# Designing a minibinder against a UPF0235 protein from Candidatus Kentron

How do you bind a surface where greasy side chains sit among charges of both signs? That was the problem at this site on BECKG1743F_GA0114225_111922, a UPF0235 protein from unclassified Candidatus Kentron. A partner had to accommodate leucines and isoleucines, their acidic and basic neighbours, and the polar backbone of a β-strand, all at once.

The target sequence, possibly one domain of the protein, was: MPRDTLILEILVQPRANRNEVAGIHGDRLKIRVTAPPVEGKANEQIIKLLAKVFGVPKSHVMVLCGARSRNKRIGVRNPCIYPDWMKR

The starting minibinder, 94 residues long, was: GLPKSETFTLSADGNELTITVNFRENGGLWVKVVYKGRELIYFVSKSKRDRYVKFLEKYLPKLSEKEVKKLMKLADEDPEKFREAMEERVEKVQ

A model of the two together, with the target as the first chain:
């Protein structure tokens, strides 16, 4: 069966008011998270957010690179829903 | 802006890999790579768009069979490294 992969370059804005996708900023998709800059918590919030956005289980969302950085590369396996900001 | 796309094809040993670029209203480019029924999708920013397209139009057709097979293997086995290999080649375009 085909296995689809979506790769996203992410810029993380920590300590924000809510978890949300803020849009494409330069080369990166900007994502706001409420977590402090402590590693792990921000990644967990990003994984949860993107899983919901793309309609996949959390196990299909993986941090490929930059786990300890605001600049992250994220893989999404078999996305089911494509959000409006990808269609524009 | 009007939706626009272009498709490019690599062939080796009876296999075909296609690269479709879709120009988006934000000036960037969504790249879709299809190989063996699998899709890889990634974004290319406006700042890198013109080099990326120039690579596909002018340099992609000039790749050796060995280079084509390397890219096909990456697309099949490691989509992230495929994307990296493409970016490395694009960065060398004048």
């Amino acid at each position: 069966m085909p296995r689809d992969t979506l790769i996203l370059e992410i810029l993380v804005q920590p300590r924000a008011n809510r978890n949300e996708v803020a849009g494409i900023h330069g080369d990166r998709l900007k994502i706001r998270v409420t977590a402090p800059p402590v590693e792990g918590k921000a990644n967990e919030q990003i994984i949860k957010l993107l899983a919901k956005v793309f309609g996949v289980p959390k196990s299909h969302v993986m941090v490929l690179c930059g786990a300890r950085s605001r600049n992250k590369r994220i893989g999404v396996r078999n996305p089911c829903i494509y959000p409006d900001w990808m269609k524009r | 802006g009007l939706p626009k796309s272009e498709t490019f094809t690599l062939s080796a040993d009876g296999n075909e890999l296609t690269i479709t670029v879709n120009f988006r209203e934000n000036g960037g480019l969504w790249v879709k790579v299809v190989y063996k029924g699998r899709e890889l999708i990634y974004f290319v920013s406006k700042s890198k768009r013109d080099r990326y397209v120039k690579f596909l139009e002018k340099y992609l057709p000039k790749l050796s069979e060995k280079e084509v097979k390397k890219l096909m293997k990456l697309a099949d086995e490691d989509p992230e490294k495929f994307r990296e290999a493409m970016e490395e080649r694009v960065e060398k375009v004048q």

No binding was measured here; every structure and every effect is a prediction.

In the starting model, the binder's fourth strand paired with a strand near the target's N-terminus. Its third helix lay alongside, and its second and third strands reached the target's C-terminal tail. A script chose the mutations, and each candidate was compared with the parent sequence, meaning the best design up to that point.

## The target's two ends and the binder's sheet

We began in a binder loop, with glutamate 25 to leucine, which came out behind in the prediction. Glu25 had formed a salt bridge with Arg88, the target's last residue. Leucine has no charge to offer an arginine, so losing that pairing was a plausible cause, although the candidate could not be placed on the target reliably enough to check.

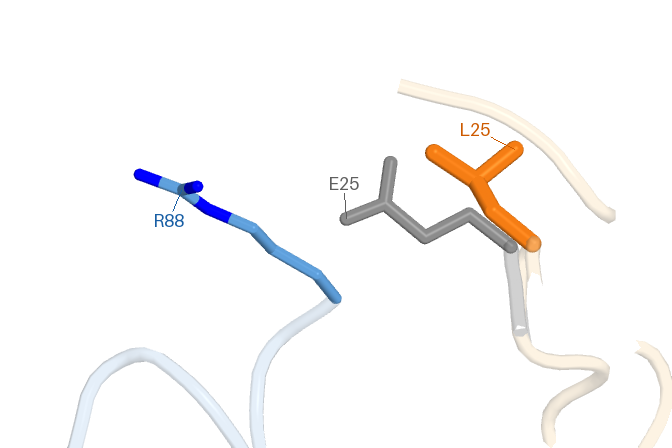
Glutamate 25 to leucine beside the target's Arg88, with the old side chain in gray, the new one in orange and target residues in blue. In every panel, a dashed line is a polar contact in that particular model; the text counts only contacts that most of the models share.

Leucine 40 to alanine, in the binder's fourth strand, was predicted to be very harmful. Leu40 had rested against the target's Thr5 and Ile7, and without it the model found no convincing arrangement of the two proteins. A lone methyl group was probably too little to cover that nonpolar patch.

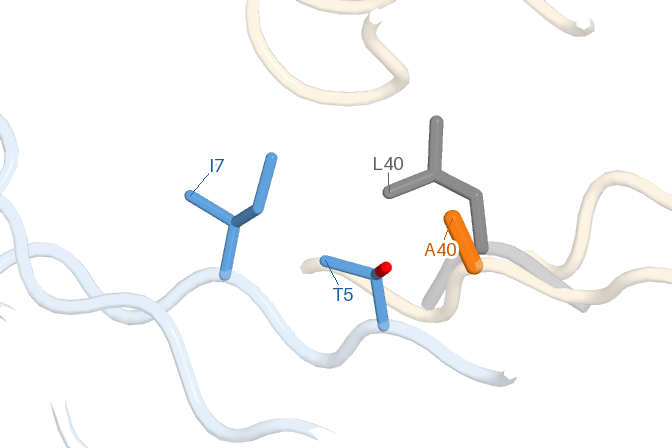
Leucine 40 to alanine, with the candidate laid onto the parent's pose, near the target's Thr5 and Ile7.

Two residues back along that strand, arginine 38 to methionine also fell far behind in the prediction. Arg38 had leaned on the target's Arg3, while the methionine candidate had no dependable binding geometry. You might have expected removing one of two neighbouring positive charges to help; the contacts did not explain the result.

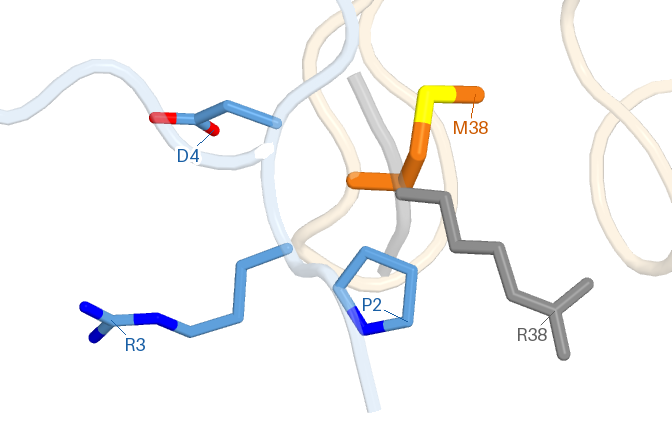
Arginine 38 to methionine, with the target's Pro2, Arg3 and Asp4.

With asparagine 26 to leucine, the candidate was expected to be a weaker binder. The binder's Asn26 had only grazed the target's Ile24, and the new complex was too uncertain to show whether leucine got any closer. Asparagine can adopt backbone angles that leucine disfavors, so the cost may have lain in the shape of this loop.

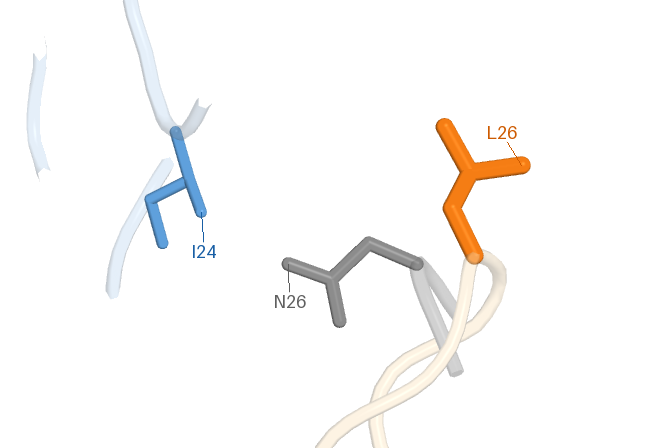
Asparagine 26 to leucine near the target's Ile24.

Next, in the binder's second strand, arginine 24 to methionine was predicted to be harmful. Arg24 had hydrogen-bonded to the backbone of the target's Lys87 and lain against Arg88. Methionine keeps much of the length but cannot donate that bond, which may be why no trustworthy pose emerged. The starting design remained the parent sequence.

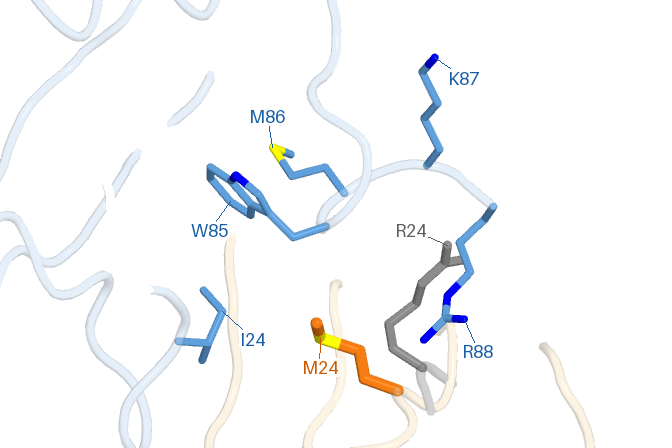
Arginine 24 to methionine, with the target's Ile24 and its tail from Trp85 to Arg88.

## The binder's helices and the paired strands

In the binder's third helix, arginine 83 to methionine came out far ahead in the prediction. Arg83 had touched the target's Ile7 and formed a salt bridge with Glu9, but it had also sat close to the target's Arg73, positive against positive. Met83 kept the Ile7 contact and settled against Arg73 itself.

Notice that a salt bridge was given up. Relieving the repulsion and putting a flexible, nonpolar side chain beside Ile7 apparently outweighed that loss. This candidate became the parent sequence.

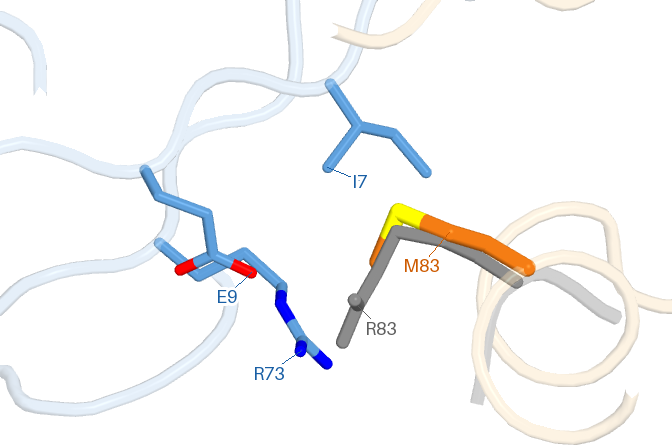
Arginine 83 to methionine among the target's Ile7, Glu9 and Arg73.

Back in the fourth strand, glutamate 39 to threonine was predicted to be helpful. Glu39 had held its negative charge close to the target's Asp4. Thr39 removed that charge while preserving the contact with Asp4 and the hydrogen bonds from its own backbone to Asp4 and Thr5. Less repulsion was the likely benefit, perhaps aided by threonine's preference for β-strands. The mutation was carried forward.

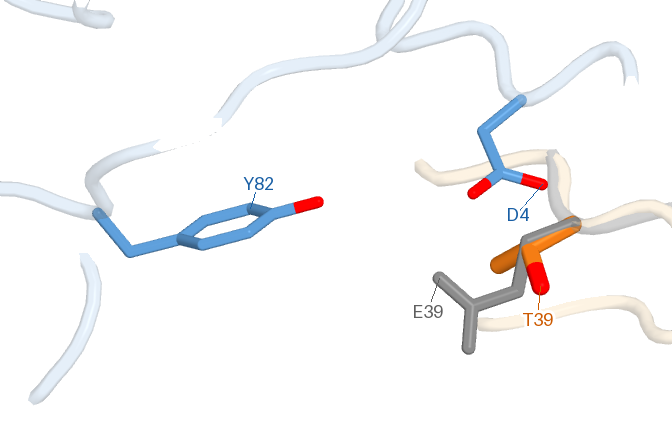
Glutamate 39 to threonine, with the target's Asp4 and Tyr82.

Methionine 72 to phenylalanine, in the binder's second helix, gave a candidate expected to be a stronger binder, and it too was kept. Neither side chain touched the target consistently. Elsewhere, the binder's Thr39 gained a backbone-to-backbone hydrogen bond with the target's Arg3, and now bonded to Asp4 through its side chain instead of its backbone. The ring may have adjusted the binder's internal packing and thereby its strand, but that link was only an inference.

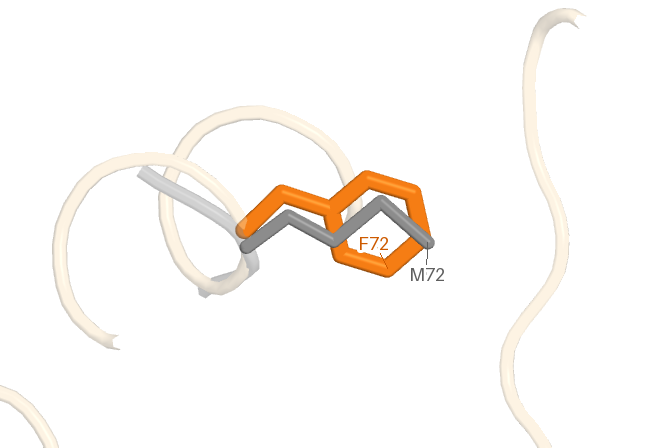
Methionine 72 to phenylalanine, with no target residue close enough to be drawn.

Then came isoleucine 41 to threonine, in the fourth strand, and the prediction put it ahead. Ile41 had paired through its backbone with the target's Thr5 and Ile7, while its side chain touched Leu6 and Tyr82. Thr41 kept the pairing and the Leu6 contact but let go of Tyr82, and the binder's Glu25 came to rest against the target's Arg88. A smaller, more polar side chain that still branched at the β-carbon seemed to fit this spot more comfortably. It joined the parent sequence.

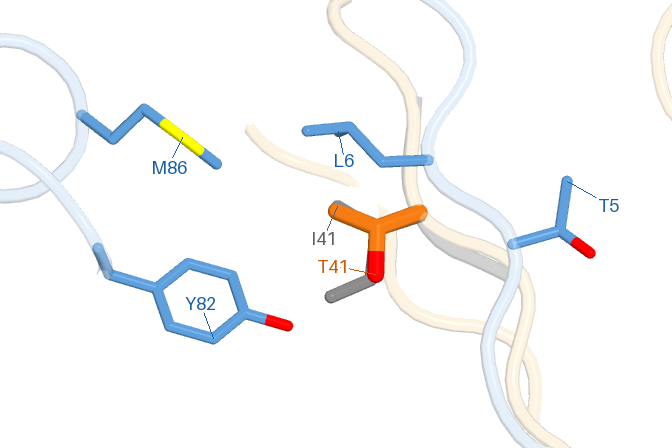
Isoleucine 41 to threonine, with the target's Thr5, Leu6, Tyr82 and Met86.

## Around the binder's third helix

Glutamate 80 to serine, within this helix, was predicted to be harmful. Glu80 had done double duty, lying against the target's Ile7, Leu64 and Arg73 while forming a salt bridge with that arginine. Ser80 managed only a hydrogen bond to Arg73, apparently a poor substitute for both reach and charge. The binder's Arg24 and Glu25 also lost some of their hold on the target's tail.

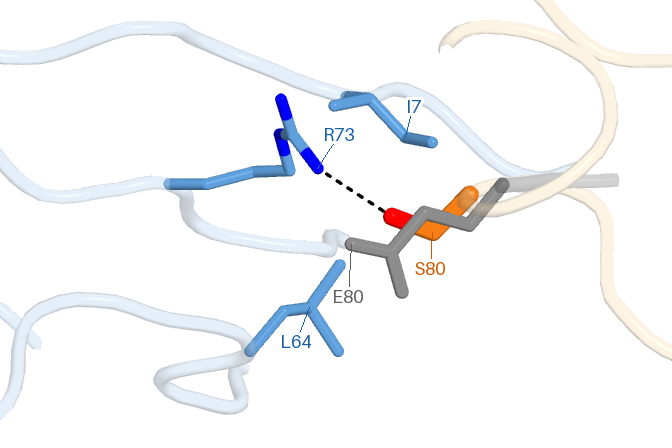
Glutamate 80 to serine, facing the target's Ile7, Leu64 and Arg73.

Next door, proline 79 to valine was predicted to be harmless, though no improvement. In the parent sequence, Pro79 touched the target's Met1, whereas Val79 touched Thr5. One compact nonpolar contact seemed about as good as the other, and proline stayed.

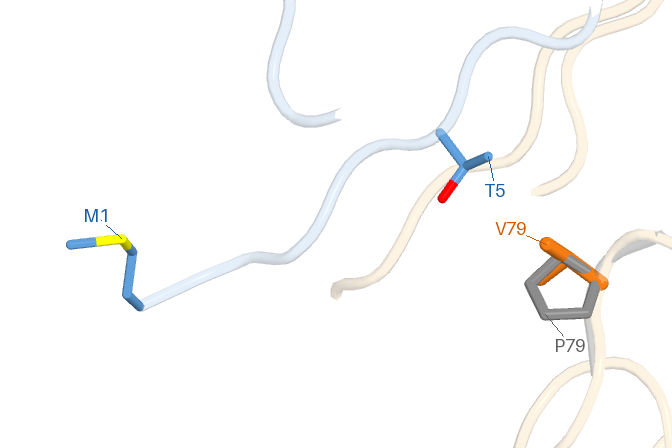
Proline 79 to valine, with the target's Met1 and Thr5.

Glutamate 77 to aspartate, in the preceding helix, came out about level in the prediction and was not adopted. The binder's Glu77 had merely brushed the target's Met1, and Asp77 made no lasting contact. With the charge preserved at such a peripheral position, there was presumably little to gain or lose.

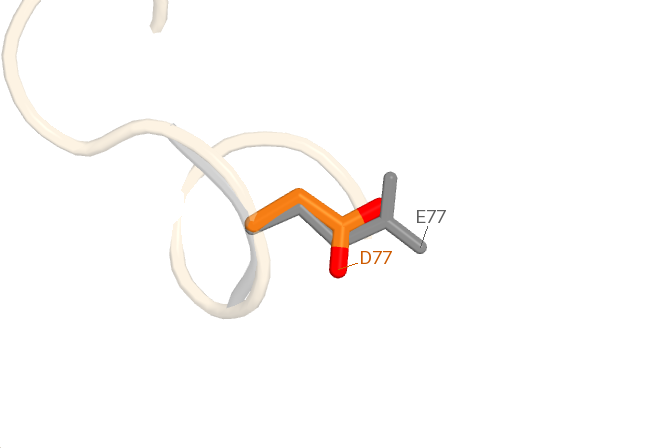
Glutamate 77 to aspartate, with no target residue near enough to be shown.

## Side chains across the contact surface

In the loop after the binder's fourth strand, serine 45 to threonine was expected to give a weaker binder. Ser45 had hydrogen-bonded to the target's Asp27. Thr45 still touched Asp27 but lost the bond, perhaps because its extra methyl group turned the hydroxyl away. At the target's tail, the binder's Arg24 shifted its hydrogen bond from the backbone of Met86 to that of Arg88, and Glu25 stopped packing against Arg88.

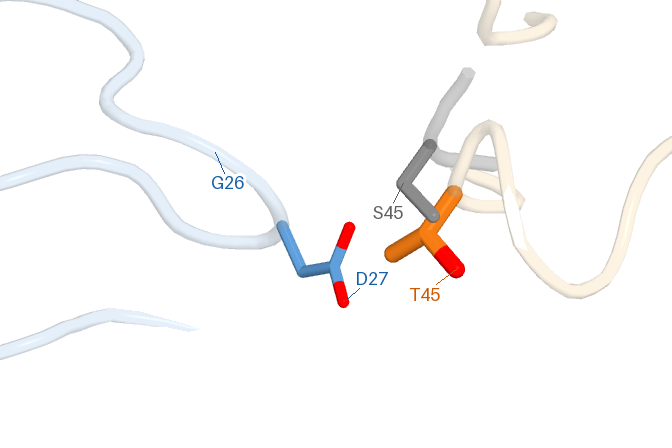
Serine 45 to threonine beside the target's Gly26 and Asp27.

Threonine 41 to tryptophan came out behind in the prediction. Like Thr41, Trp41 paired through its backbone and touched the target's Leu6. It also reached Tyr82 and Met86, and the binder's Trp30 picked up a contact with Leu6. So more contact did not mean a better design. Both isoleucine and tryptophan had touched Tyr82, and both trailed threonine, suggesting that extra nonpolar bulk was unwelcome here.

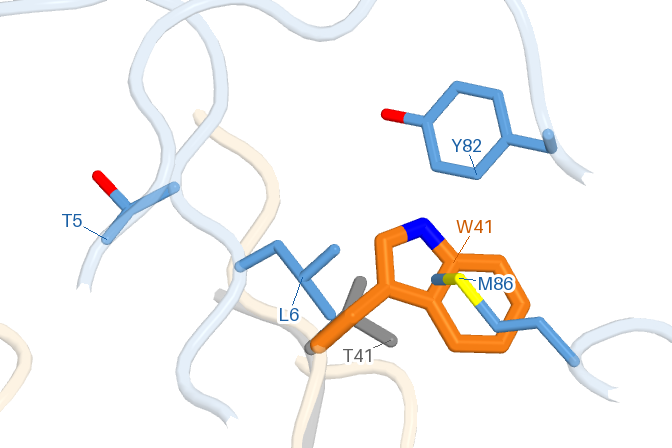
Threonine 41 to tryptophan, with the target's Thr5, Leu6, Tyr82 and Met86.

For glutamate 80 to phenylalanine, the predicted effect was harmful. The ring covered the target's Ile7, Leu64 and Arg73, as glutamate had, but could not form the salt bridge. The binder's Glu87 paired with Arg73 instead. Meanwhile, the binder's Trp30 lost its contact with the target's Leu8 and its hydrogen bond to the Met86 backbone, and the binder's Phe43 left the target's Ile24. Serine and phenylalanine had little in common except the missing charge, which pointed to the salt bridge as important.

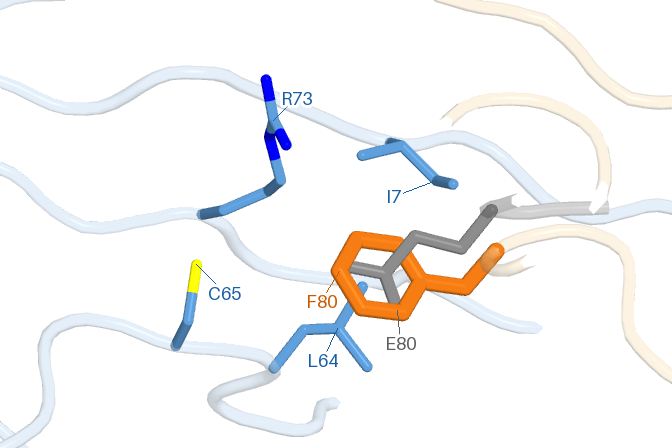
Glutamate 80 to phenylalanine, with the target's Ile7, Leu64, Cys65 and Arg73.

Leucine 40 to asparagine was expected to make a much weaker binder. Asn40 hydrogen-bonded to the backbone of the target's Thr5 but gave up leucine's packing on Thr5 and Ile7. The binder's Thr39 lost its backbone pairing with the target's Arg3, and the binder's Arg38 now held its charge close to that arginine. Asparagine is close to leucine in size, so together with alanine it suggested that this position needed both bulk and nonpolar character.

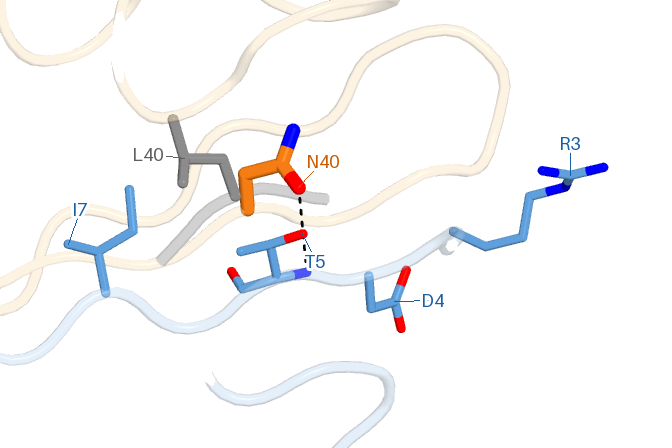
Leucine 40 to asparagine, with the target's Arg3, Asp4, Thr5 and Ile7.

Proline 79 to leucine landed far behind in the prediction. Pro79's contact with the target's Met1 disappeared, and Leu79 found no steady replacement. The binder's Arg24 also lost its hydrogen bond to the target's Met86 backbone, and both Arg24 and Glu25 stopped packing on Arg88. Since valine had been tolerated, proline's ring was evidently dispensable; the longer leucine may simply have fitted badly at the start of this helix.

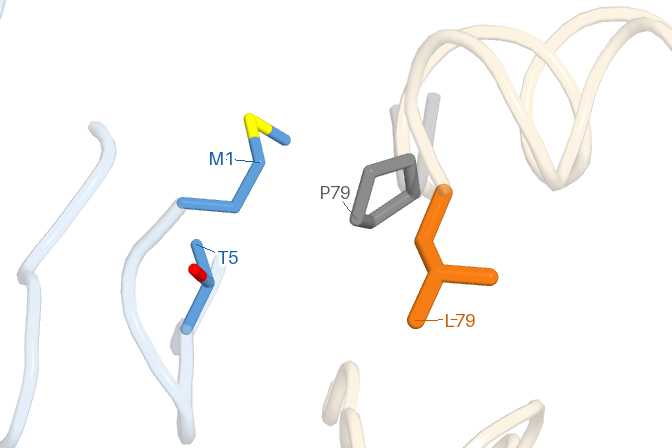
Proline 79 to leucine, with the target's Met1 and Thr5.

## What this target wants from a binder

The best design combined arginine 83 to methionine, glutamate 39 to threonine, methionine 72 to phenylalanine and isoleucine 41 to threonine. It came out far ahead of the starting design in the prediction, with a confidently modelled interface.

Its sequence was: GLPKSETFTLSADGNELTITVNFRENGGLWVKVVYKGRTLTYFVSKSKRDRYVKFLEKYLPKLSEKEVKKLFKLADEDPEKFMEAMEERVEKVQ

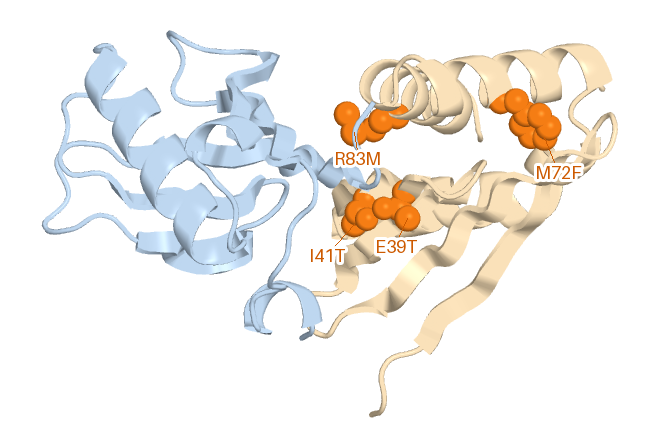
The whole final complex, with the target in pale blue, the binder in pale orange and the side chains that differ from the start as orange spheres.

So what did the predictions favor? At the centre, they favored a binder strand paired with the target's backbone at Arg3, Thr5 and Ile7, with compact, neutral threonines at 39 and 41 and a nonpolar leucine between them. From the binder's third helix, they favored a long acidic side chain at 80 for the target's Arg73, methionine at 83 beside Ile7, and something compact at 79. Phenylalanine at 72 seemed to help indirectly.

Around that centre, they favored keeping the binder's Arg24 and Glu25 at the target's tail, Ser45 as a small hydrogen-bond donor to Asp27, and, for less clear reasons, Asn26 and Arg38. The binder's Trp30 and Phe43 supplied aromatic contacts but were never varied.

The things to avoid, on these predictions, were a negative charge at 39 beside the target's Asp4, a positive charge at 83 beside its Arg73, a small or polar residue at 40, an uncharged one at 80, and extra bulk at 41, 45 or 79.